# A nanobody against a Rhabditida amidohydrolase, mutation by mutation

One valine stood out on this Rhabditida amidohydrolase. It sat on a helix with acidic residues to either side, and the starting nanobody covered it with both CDR1 and framework side chains.

Target sequence: MASWCADHLRDTNAWSLEGLPLSVNSDEAAKMFDSAVRQLVSWTDCEQLGGISGTMERMMNAEPEFLMGRVFSLGLDAIGTGKSVRRHPSYKAELDVLLADSANLGTIREQRHAKAVHFFANGWD

Starting nanobody: DVQLVESGGGSVQAGGSLRLSCAASGRTSNLYLMAWFRQAPGKEREFVVAIRRHRQKTSYADSVKGRFTISVDNAKDTVYLQMNSLKPEDTAVYYCAAHDQKYENFSGRVYWGLGTQVTVSS

Predicted starting complex, target first:
């Protein structure tokens, strides 16, 4: 039974109706983002979706440019894999690109999230 | 998987222009974003410009806006950086980067070129 994490996931419209619009075009990406958030908050993998890793893979394959997906993914790298901007130049590059993209393409709220993850990852060197 | 080769670097006097190229080869179909970074001696590598390949939307660092223009030729898997009104502060090794959404851990994969030197004299 996977209704807590794999059923009734928010599509793009559902996110907007809740007052949390996402800069996302793919309903699949929006739904996978919802599941990923549920899995993180509960500290429990959704087996049906292949855990948080499988969920993130589906999300990013559905929409590689999804700003909040990138925020979430880079944030998880900072806390879950031990990456640091000093030891991983590619990780820093991803953060810098995210910040630049959010300024051109994101809502104000999404820009604030991109700034927050950029600051957090750079501050934990 | 993906190889990036930069070209077009060189020496120029302040106020001059250079055009850099970055050719991607290999498994390029999953590359959604290409970018230029630069690194001056003794400094950290810094963002210069990025372009989203399919929508061709661009993001420029403030220090280069109005002077640099990025473009992409998707048929050749090549990005170009036209650098005008060059200043001594633009002296650096310029690196091409390509962002692949092939999931690895919780973030994508970034491929890097070996860099091309740009030197701007007063």
């Amino acid at each position: 039974m996977a209704s807590w994490c794999a059923d009734h996931l928010r599509d793009t419209n559902a996110w907007s109706l809740e007052g949390l619009p996402l800069s996302v075009n793919s309903d699949e990406a929006a739904k996978m983002f919802d599941s990923a958030v549920r899995q993180l908050v509960s500290w429990t993998d959704c087996e049906q979706l292949g855990g948080i890793s499988g969920t993130m893979e589906r999300m990013m394959n559905a929409e590689p440019e999804f700003l909040m997906g990138r925020v979430f993914s880079l944030g998880l790298d900072a806390i879950g894999t031990g990456k640091s901007v000093r030891r991983h130049p590619s990780y820093k590059a991803e953060l810098d690109v995210l910040l630049a993209d959010s300024a051109n393409l994101g809502t104000i709220r999404e820009q604030r999230h991109a700034k927050a993850v950029h600051f957090f990852a750079n501050g934990w060197d | 998987d993906v190889q990036l080769v930069e070209s077009g670097g060189g020496s120029v006097q302040a106020g001059g222009s250079l055009r850099l190229s970055c050719a991607a080869s290999g498994r390029t179909s999953n590359l959604y974003l290409m970018a230029w970074f630069r690194q001056a001696p003794g400094k950290e590598r810094e963002f210069v410009v990025a372009i989203r390949r399919h929508r061709q939307k661009t993001s420029y660092a403030d220090s280069v806006k109005g002077r640099f223009t990025i473009s992409v030729d998707n048929a050749k898997d090549t990005v170009y950086l036209q650098m005008n009104s060059l200043k001594p502060e633009d002296t650096a090794v310029y690196y091409c980067a390509a962002h692949d959404q092939k999931y690895e851990n919780f973030s994508g994969r970034v491929y890097w070129g070996l860099g091309t030197q740009v030197t701007v004299s007063s």

All structures and binding effects here were computed, and none was measured. Numbering runs sequentially along each chain, without an antibody scheme. Mutations always refer to the nanobody, and each design was built on the current lead, initially the starting sequence.

## CDR3 and the loops beside it

The first design combined His99Arg, Tyr103Val and Phe106Ala. His99 had rested on target Glu94, and Tyr103 on target Met56 and Glu57. Phe106 had lain against the target's Ile52, Ser73, Leu76 and Thr81, with backbone hydrogen bonds to Ser73 and Asp77. The mutant was predicted to bind less tightly than the current lead. It could not be placed reliably on the target. Removing two aromatic rings probably cost hydrophobic surface, though no single mutation could be blamed.

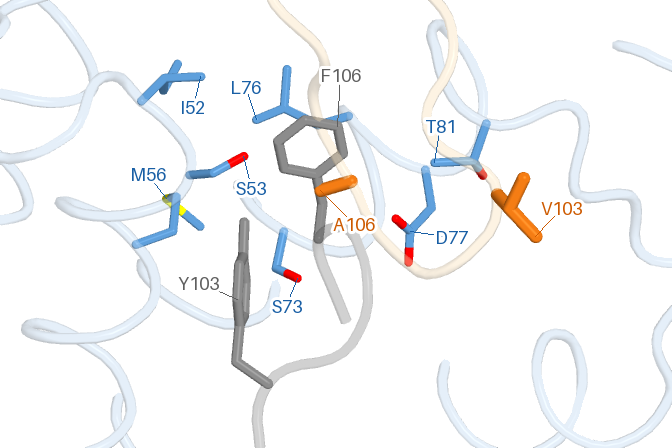
Phe106Ala and Tyr103Val near target Ile52, Met56, Ser73 and Leu76, with old side chains gray, new ones orange and target residues blue. These views use one predicted model apiece and draw its polar contacts as dashes; some don't hold up in repeat predictions, and the text doesn't count them.

Next came Arg55Asp with Ser107Tyr. Arg55 had only grazed target Asn25 and Glu65, while Ser107 hydrogen-bonded to target Asp77 and Lys83. The computed call was weaker binding, and no dependable pose emerged. Tyrosine may have been too long for serine's close polar contacts, and aspartate may have been repelled by target Glu65.

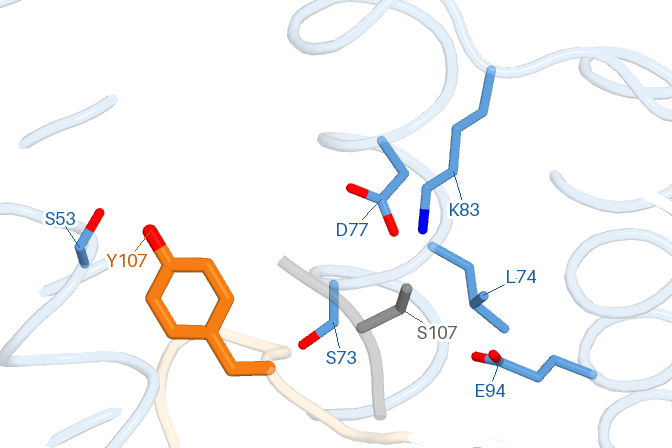
Ser107Tyr laid onto the earlier design's pose, near target Ser73, Asp77 and Lys83.

Tyr32Phe was then paired with Arg55Pro. Tyr32 had leaned on the target loop at Pro64 and Glu65, where Arg55 also made light contact. After these mutations the predicted affinity was lower, and the binding mode was uncertain. Proline restricts the backbone and could have distorted CDR2, but this pair did not separate the two effects.

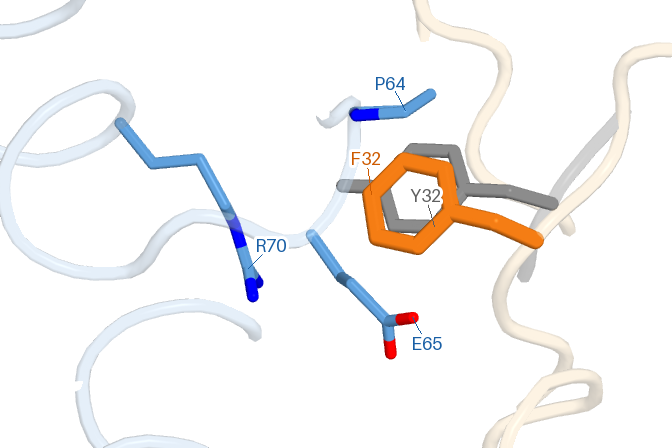
Tyr32Phe beside target Pro64, Glu65 and Arg70.

Val110Ala shortened a CDR3 side chain that sat against target Ser90 and Glu94. Next to the current lead, this variant was expected to bind worse. It had no trustworthy pose, but as a lone mutation it suggested that valine's branched bulk filled useful space against that helix.

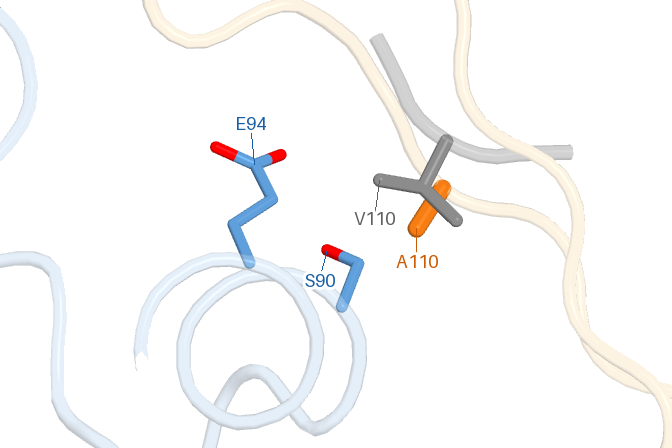
Val110Ala opposite target Ser90 and Glu94.

Arg52Tyr and Gln101Val both faced the target loop, where Arg52 had formed a salt bridge with Glu65 and Gln101 had touched Pro64. The predicted binding outlook was negative, with no settled placement. Tyrosine cannot make that salt bridge, a plausible cost, although the shorter valine may have contributed.

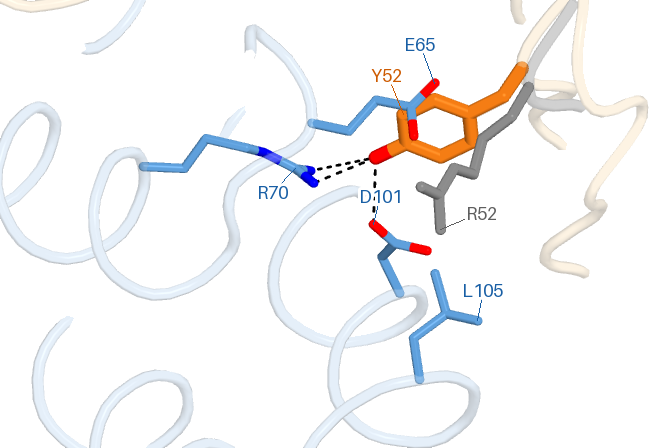
Arg52Tyr among target Glu65, Arg70, Asp101 and Leu105.

Another design carried Ser59Trp, Phe106Arg and Gly108Glu. Ser59 had nestled against target Ala100 and hydrogen-bonded to Asp101 and Asn104. Phe106 had covered the patch around target Leu76, and Gly108 had brushed target Glu94. This mutant was predicted to bind more weakly than the current lead and gave no reliable complex. Each change carried a chemical risk: bulk in a small polar site, charge on a partly hydrophobic patch, and one acid beside another.

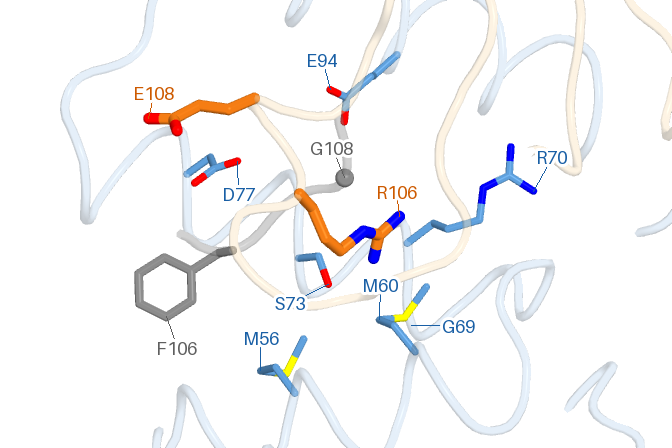
Phe106Arg and Gly108Glu laid onto the earlier design's pose, near target Met56, Arg70, Ser73, Asp77 and Glu94.

Glu104Gly removed a CDR3 side chain that had no consistent contact with the target. The computed call was worse binding, and the pose became uncertain. The contacts did not explain this result.

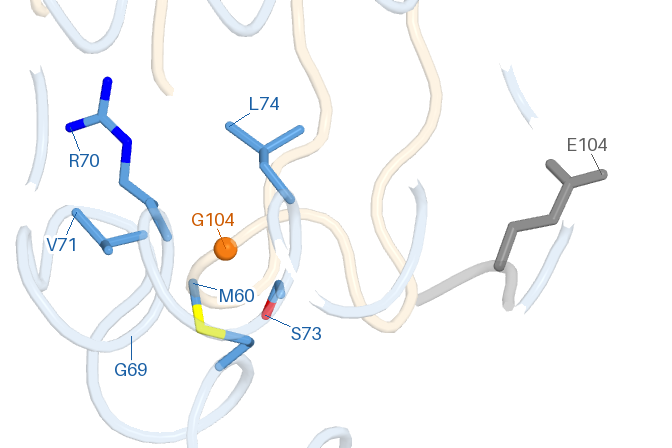
Glu104Gly laid onto the earlier design's pose, near target Met60, Arg70 and Ser73.

## The helical face and its edges

Leu33Ile and Phe106Tyr were conservative swaps. Leu33 had touched target Val97, the valine at the centre of the site, and Phe106 had sat by target Ile52, Ser73, Leu76 and Thr81. After the pair, predicted affinity was higher, and this design became the current lead. Ile33 still met Val97. Tyr106 lay against the target's Ser53, Ser73 and Leu76 and kept the backbone bonds to Ser73 and Asp77. A hydroxyl may suit those serine-rich surroundings, or isoleucine may fit better, but neither was tested alone.

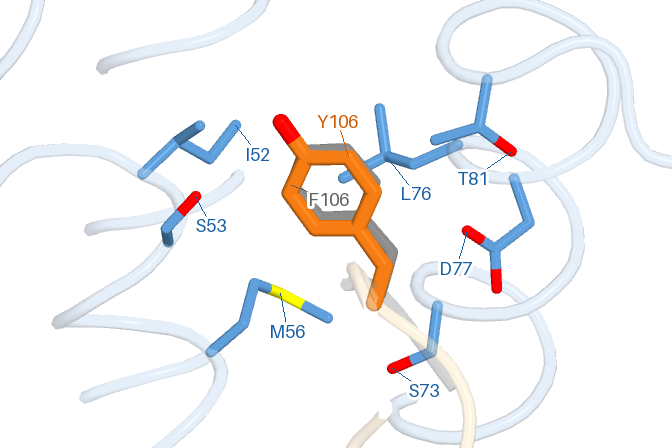
Phe106Tyr among target Ile52, Ser53, Ser73, Leu76 and Asp77.

His99Phe changed a residue that by then touched target Glu94 and Val97. Next to the current lead, the variant was predicted to bind far better, and it was carried forward. Phe99 kept both contacts and also reached target Ala93. The larger, nonpolar ring probably covered the alanine and valine more effectively, without burying histidine's polar nitrogens. An unfavorable approach between nanobody Arg52 and target Arg70 also disappeared.

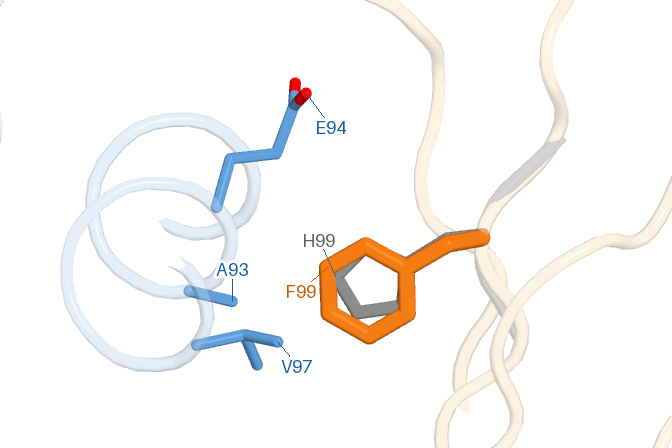
His99Phe against target Ala93, Glu94 and Val97.

Tyr32Val came with Ser59Leu. Tyr32 had rested on target Pro64 and Glu65, and Ser59 had touched target Ala100 and hydrogen-bonded to Asp101. The predicted outlook was strongly negative, and no credible pose remained. Leucine has no side-chain hydrogen bond to offer and valine has no ring to lay against a proline, so either or both could have been responsible.

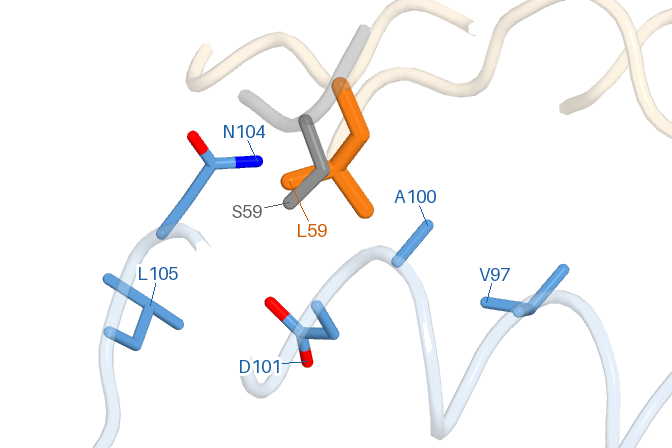
Ser59Leu near target Val97, Ala100, Asp101 and Asn104.

Gly108Pro replaced a glycine whose backbone hydrogen-bonded to target Glu94. The mutant was expected to bind less tightly than the current lead. Pro108 made no lasting contact, and nanobody Tyr106 let go of target Ser53 and Ser73. Nanobody Tyr32 and Tyr103 gained hydrogen bonds to target Pro64 and Asn61, respectively, while nanobody Arg52 again approached target Arg70. Proline lacks a backbone NH and stiffens a loop, which probably explained the lost bond to Glu94 and the rearrangement.

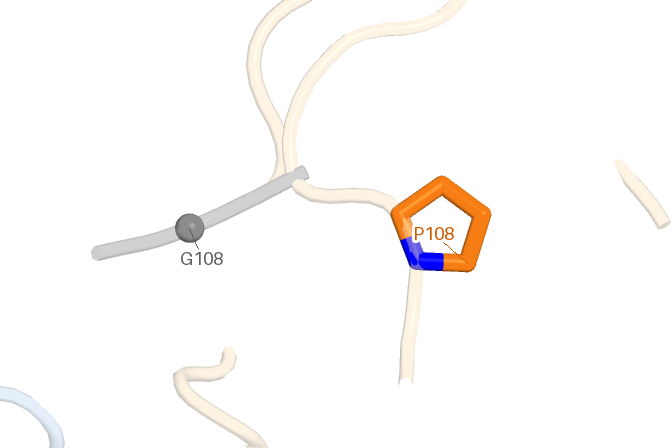
Gly108Pro, with the old nanobody laid onto the new pose and no target residue close enough to be drawn.

## The Pro64 loop and the rim of the site

Tyr32Phe was then tried alone, removing the hydroxyl from the ring that lay on target Pro64 and Glu65. The computed call was no real difference, and the current lead stayed. Phe32 made the same contacts, so the hydroxyl looked dispensable. That also made Arg55Pro the likelier cause of the earlier loss, although the background had changed since.

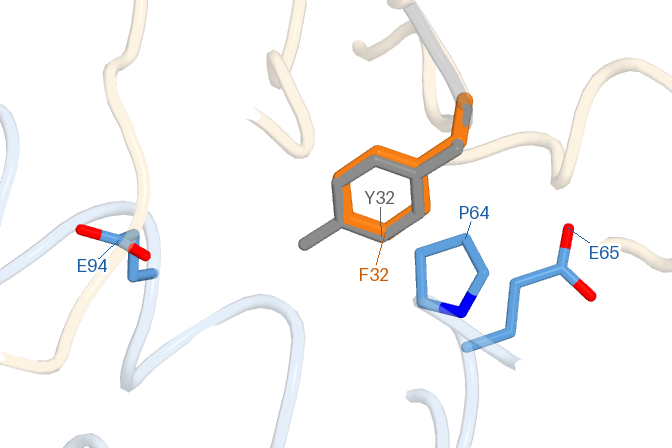
Tyr32Phe near target Pro64, Glu65 and Glu94.

Tyr32Phe appeared again with His54Arg and Glu104Gly. Tyr32 had the same loop contacts, His54 had no consistent partner, and Glu104 only skimmed target Asp77. After these mutations the predicted affinity was higher, and all three entered the current lead. Phe32 stayed on the loop, while neither Arg54 nor Gly104 held a contact. Nanobody Tyr103 took over target Ser53 and Ser73 from Tyr106, and nanobody Arg52 moved back near target Arg70.

A more positive nanobody might suit this acid-rich surface, but the contacts gave no clear explanation. Glu104Gly alone had lowered predicted binding in the starting sequence, so its effect may depend on context.

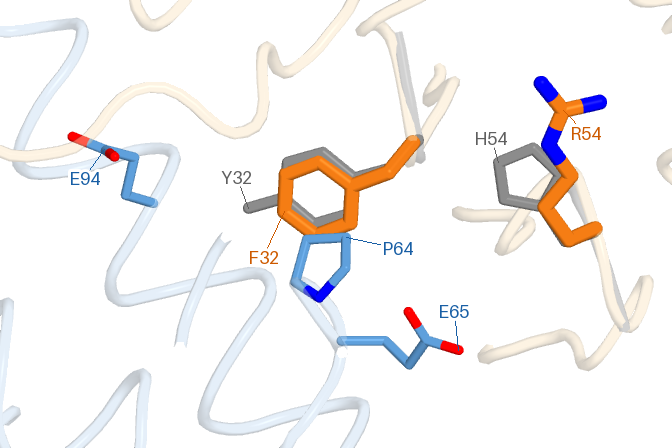
The design carrying Tyr32Phe and His54Arg, with target Pro64, Glu65 and Glu94.

Tyr106Trp enlarged a ring that now touched only target Lys83. Next to the current lead, the variant was predicted to bind about equally well, and it was not kept. Trp106 found no steady partner, suggesting that this side chain contributed little in the rearranged loop.

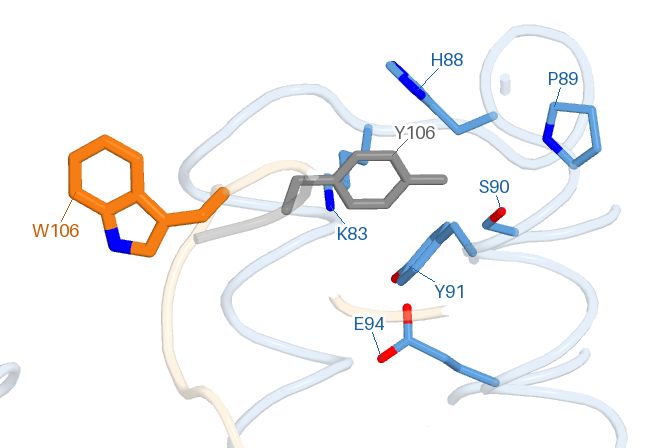
Tyr106Trp near target Lys83, His88, Pro89 and Tyr91.

Ser59His altered the serine that touched target Ala100 and hydrogen-bonded to Asp101 and Asn104. The predicted binding outlook was strongly negative. His59 still touched Ala100 but lost both hydrogen bonds, and the nanobody shifted. Its Tyr103 left target Ser53 and Met56, and its Arg55 left target Asn25. New contacts with the target's Met60, Arg70 and Ser73 apparently did not compensate. Even a polar ring seemed too large here, consistent with the designs containing tryptophan or leucine at this position.

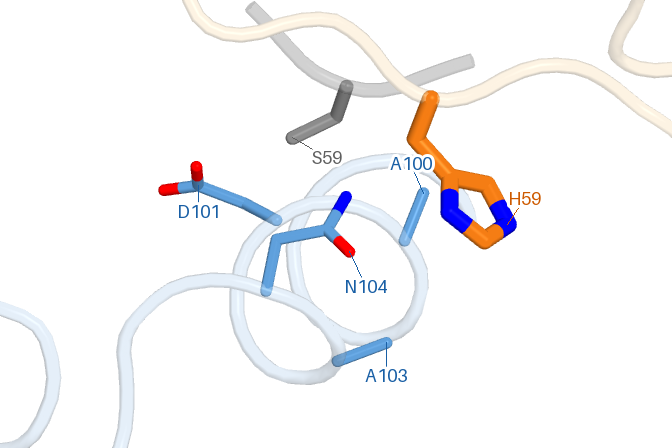
Ser59His beside target Ala100, Asp101 and Asn104.

## What this target wants from a binder

The best design carried Tyr32Phe, Leu33Ile, His54Arg, His99Phe, Glu104Gly and Phe106Tyr. It was predicted to bind far better than the starting nanobody, with a confidently modelled interface.

Final nanobody: DVQLVESGGGSVQAGGSLRLSCAASGRTSNLFIMAWFRQAPGKEREFVVAIRRRRQKTSYADSVKGRFTISVDNAKDTVYLQMNSLKPEDTAVYYCAAFDQKYGNYSGRVYWGLGTQVTVSS

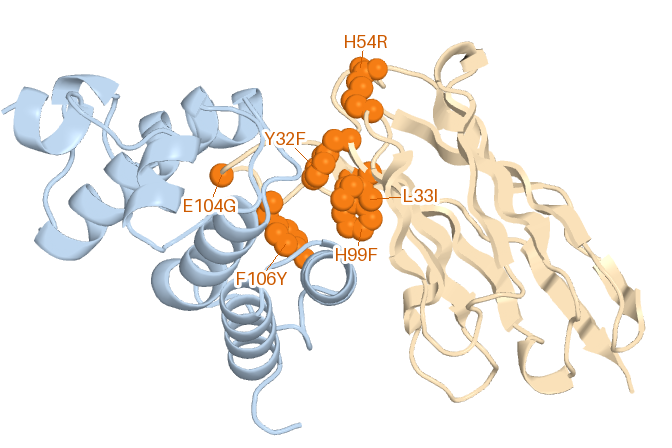
The whole final complex, with the target pale blue, the nanobody pale orange and side chains that differ from the start as orange spheres.

The predictions favored hydrophobic cover over target Ala93 and Val97. Nanobody Phe99 gave the clearest single gain there, and it sat alongside Ile33 and the framework's Phe37, Phe47 and Trp112, none of the framework residues having been varied. Along the same helix, they favored valine over alanine at nanobody position 110, and a small hydrogen-bonding serine at 59, facing target Asp101 and Asn104.

Against the target's Pro64 loop, either tyrosine or phenylalanine served at nanobody position 32. The final model also placed nanobody Tyr103 against target Ser53, Met56 and Ser73, and formed salt bridges from nanobody Arg52 to target Asp101 and from nanobody Arg109 to target Asp77 and Glu94. The favored designs all kept an aromatic at 106, although its role depended on the shape of CDR3.

The predictions argued most directly against bulk at nanobody position 59, proline at 108 and trimming 110. Replacing Arg52, Arg55 or Ser107, or removing the rings at 32, 103 or 106, also looked risky, but that evidence came only from combined mutations.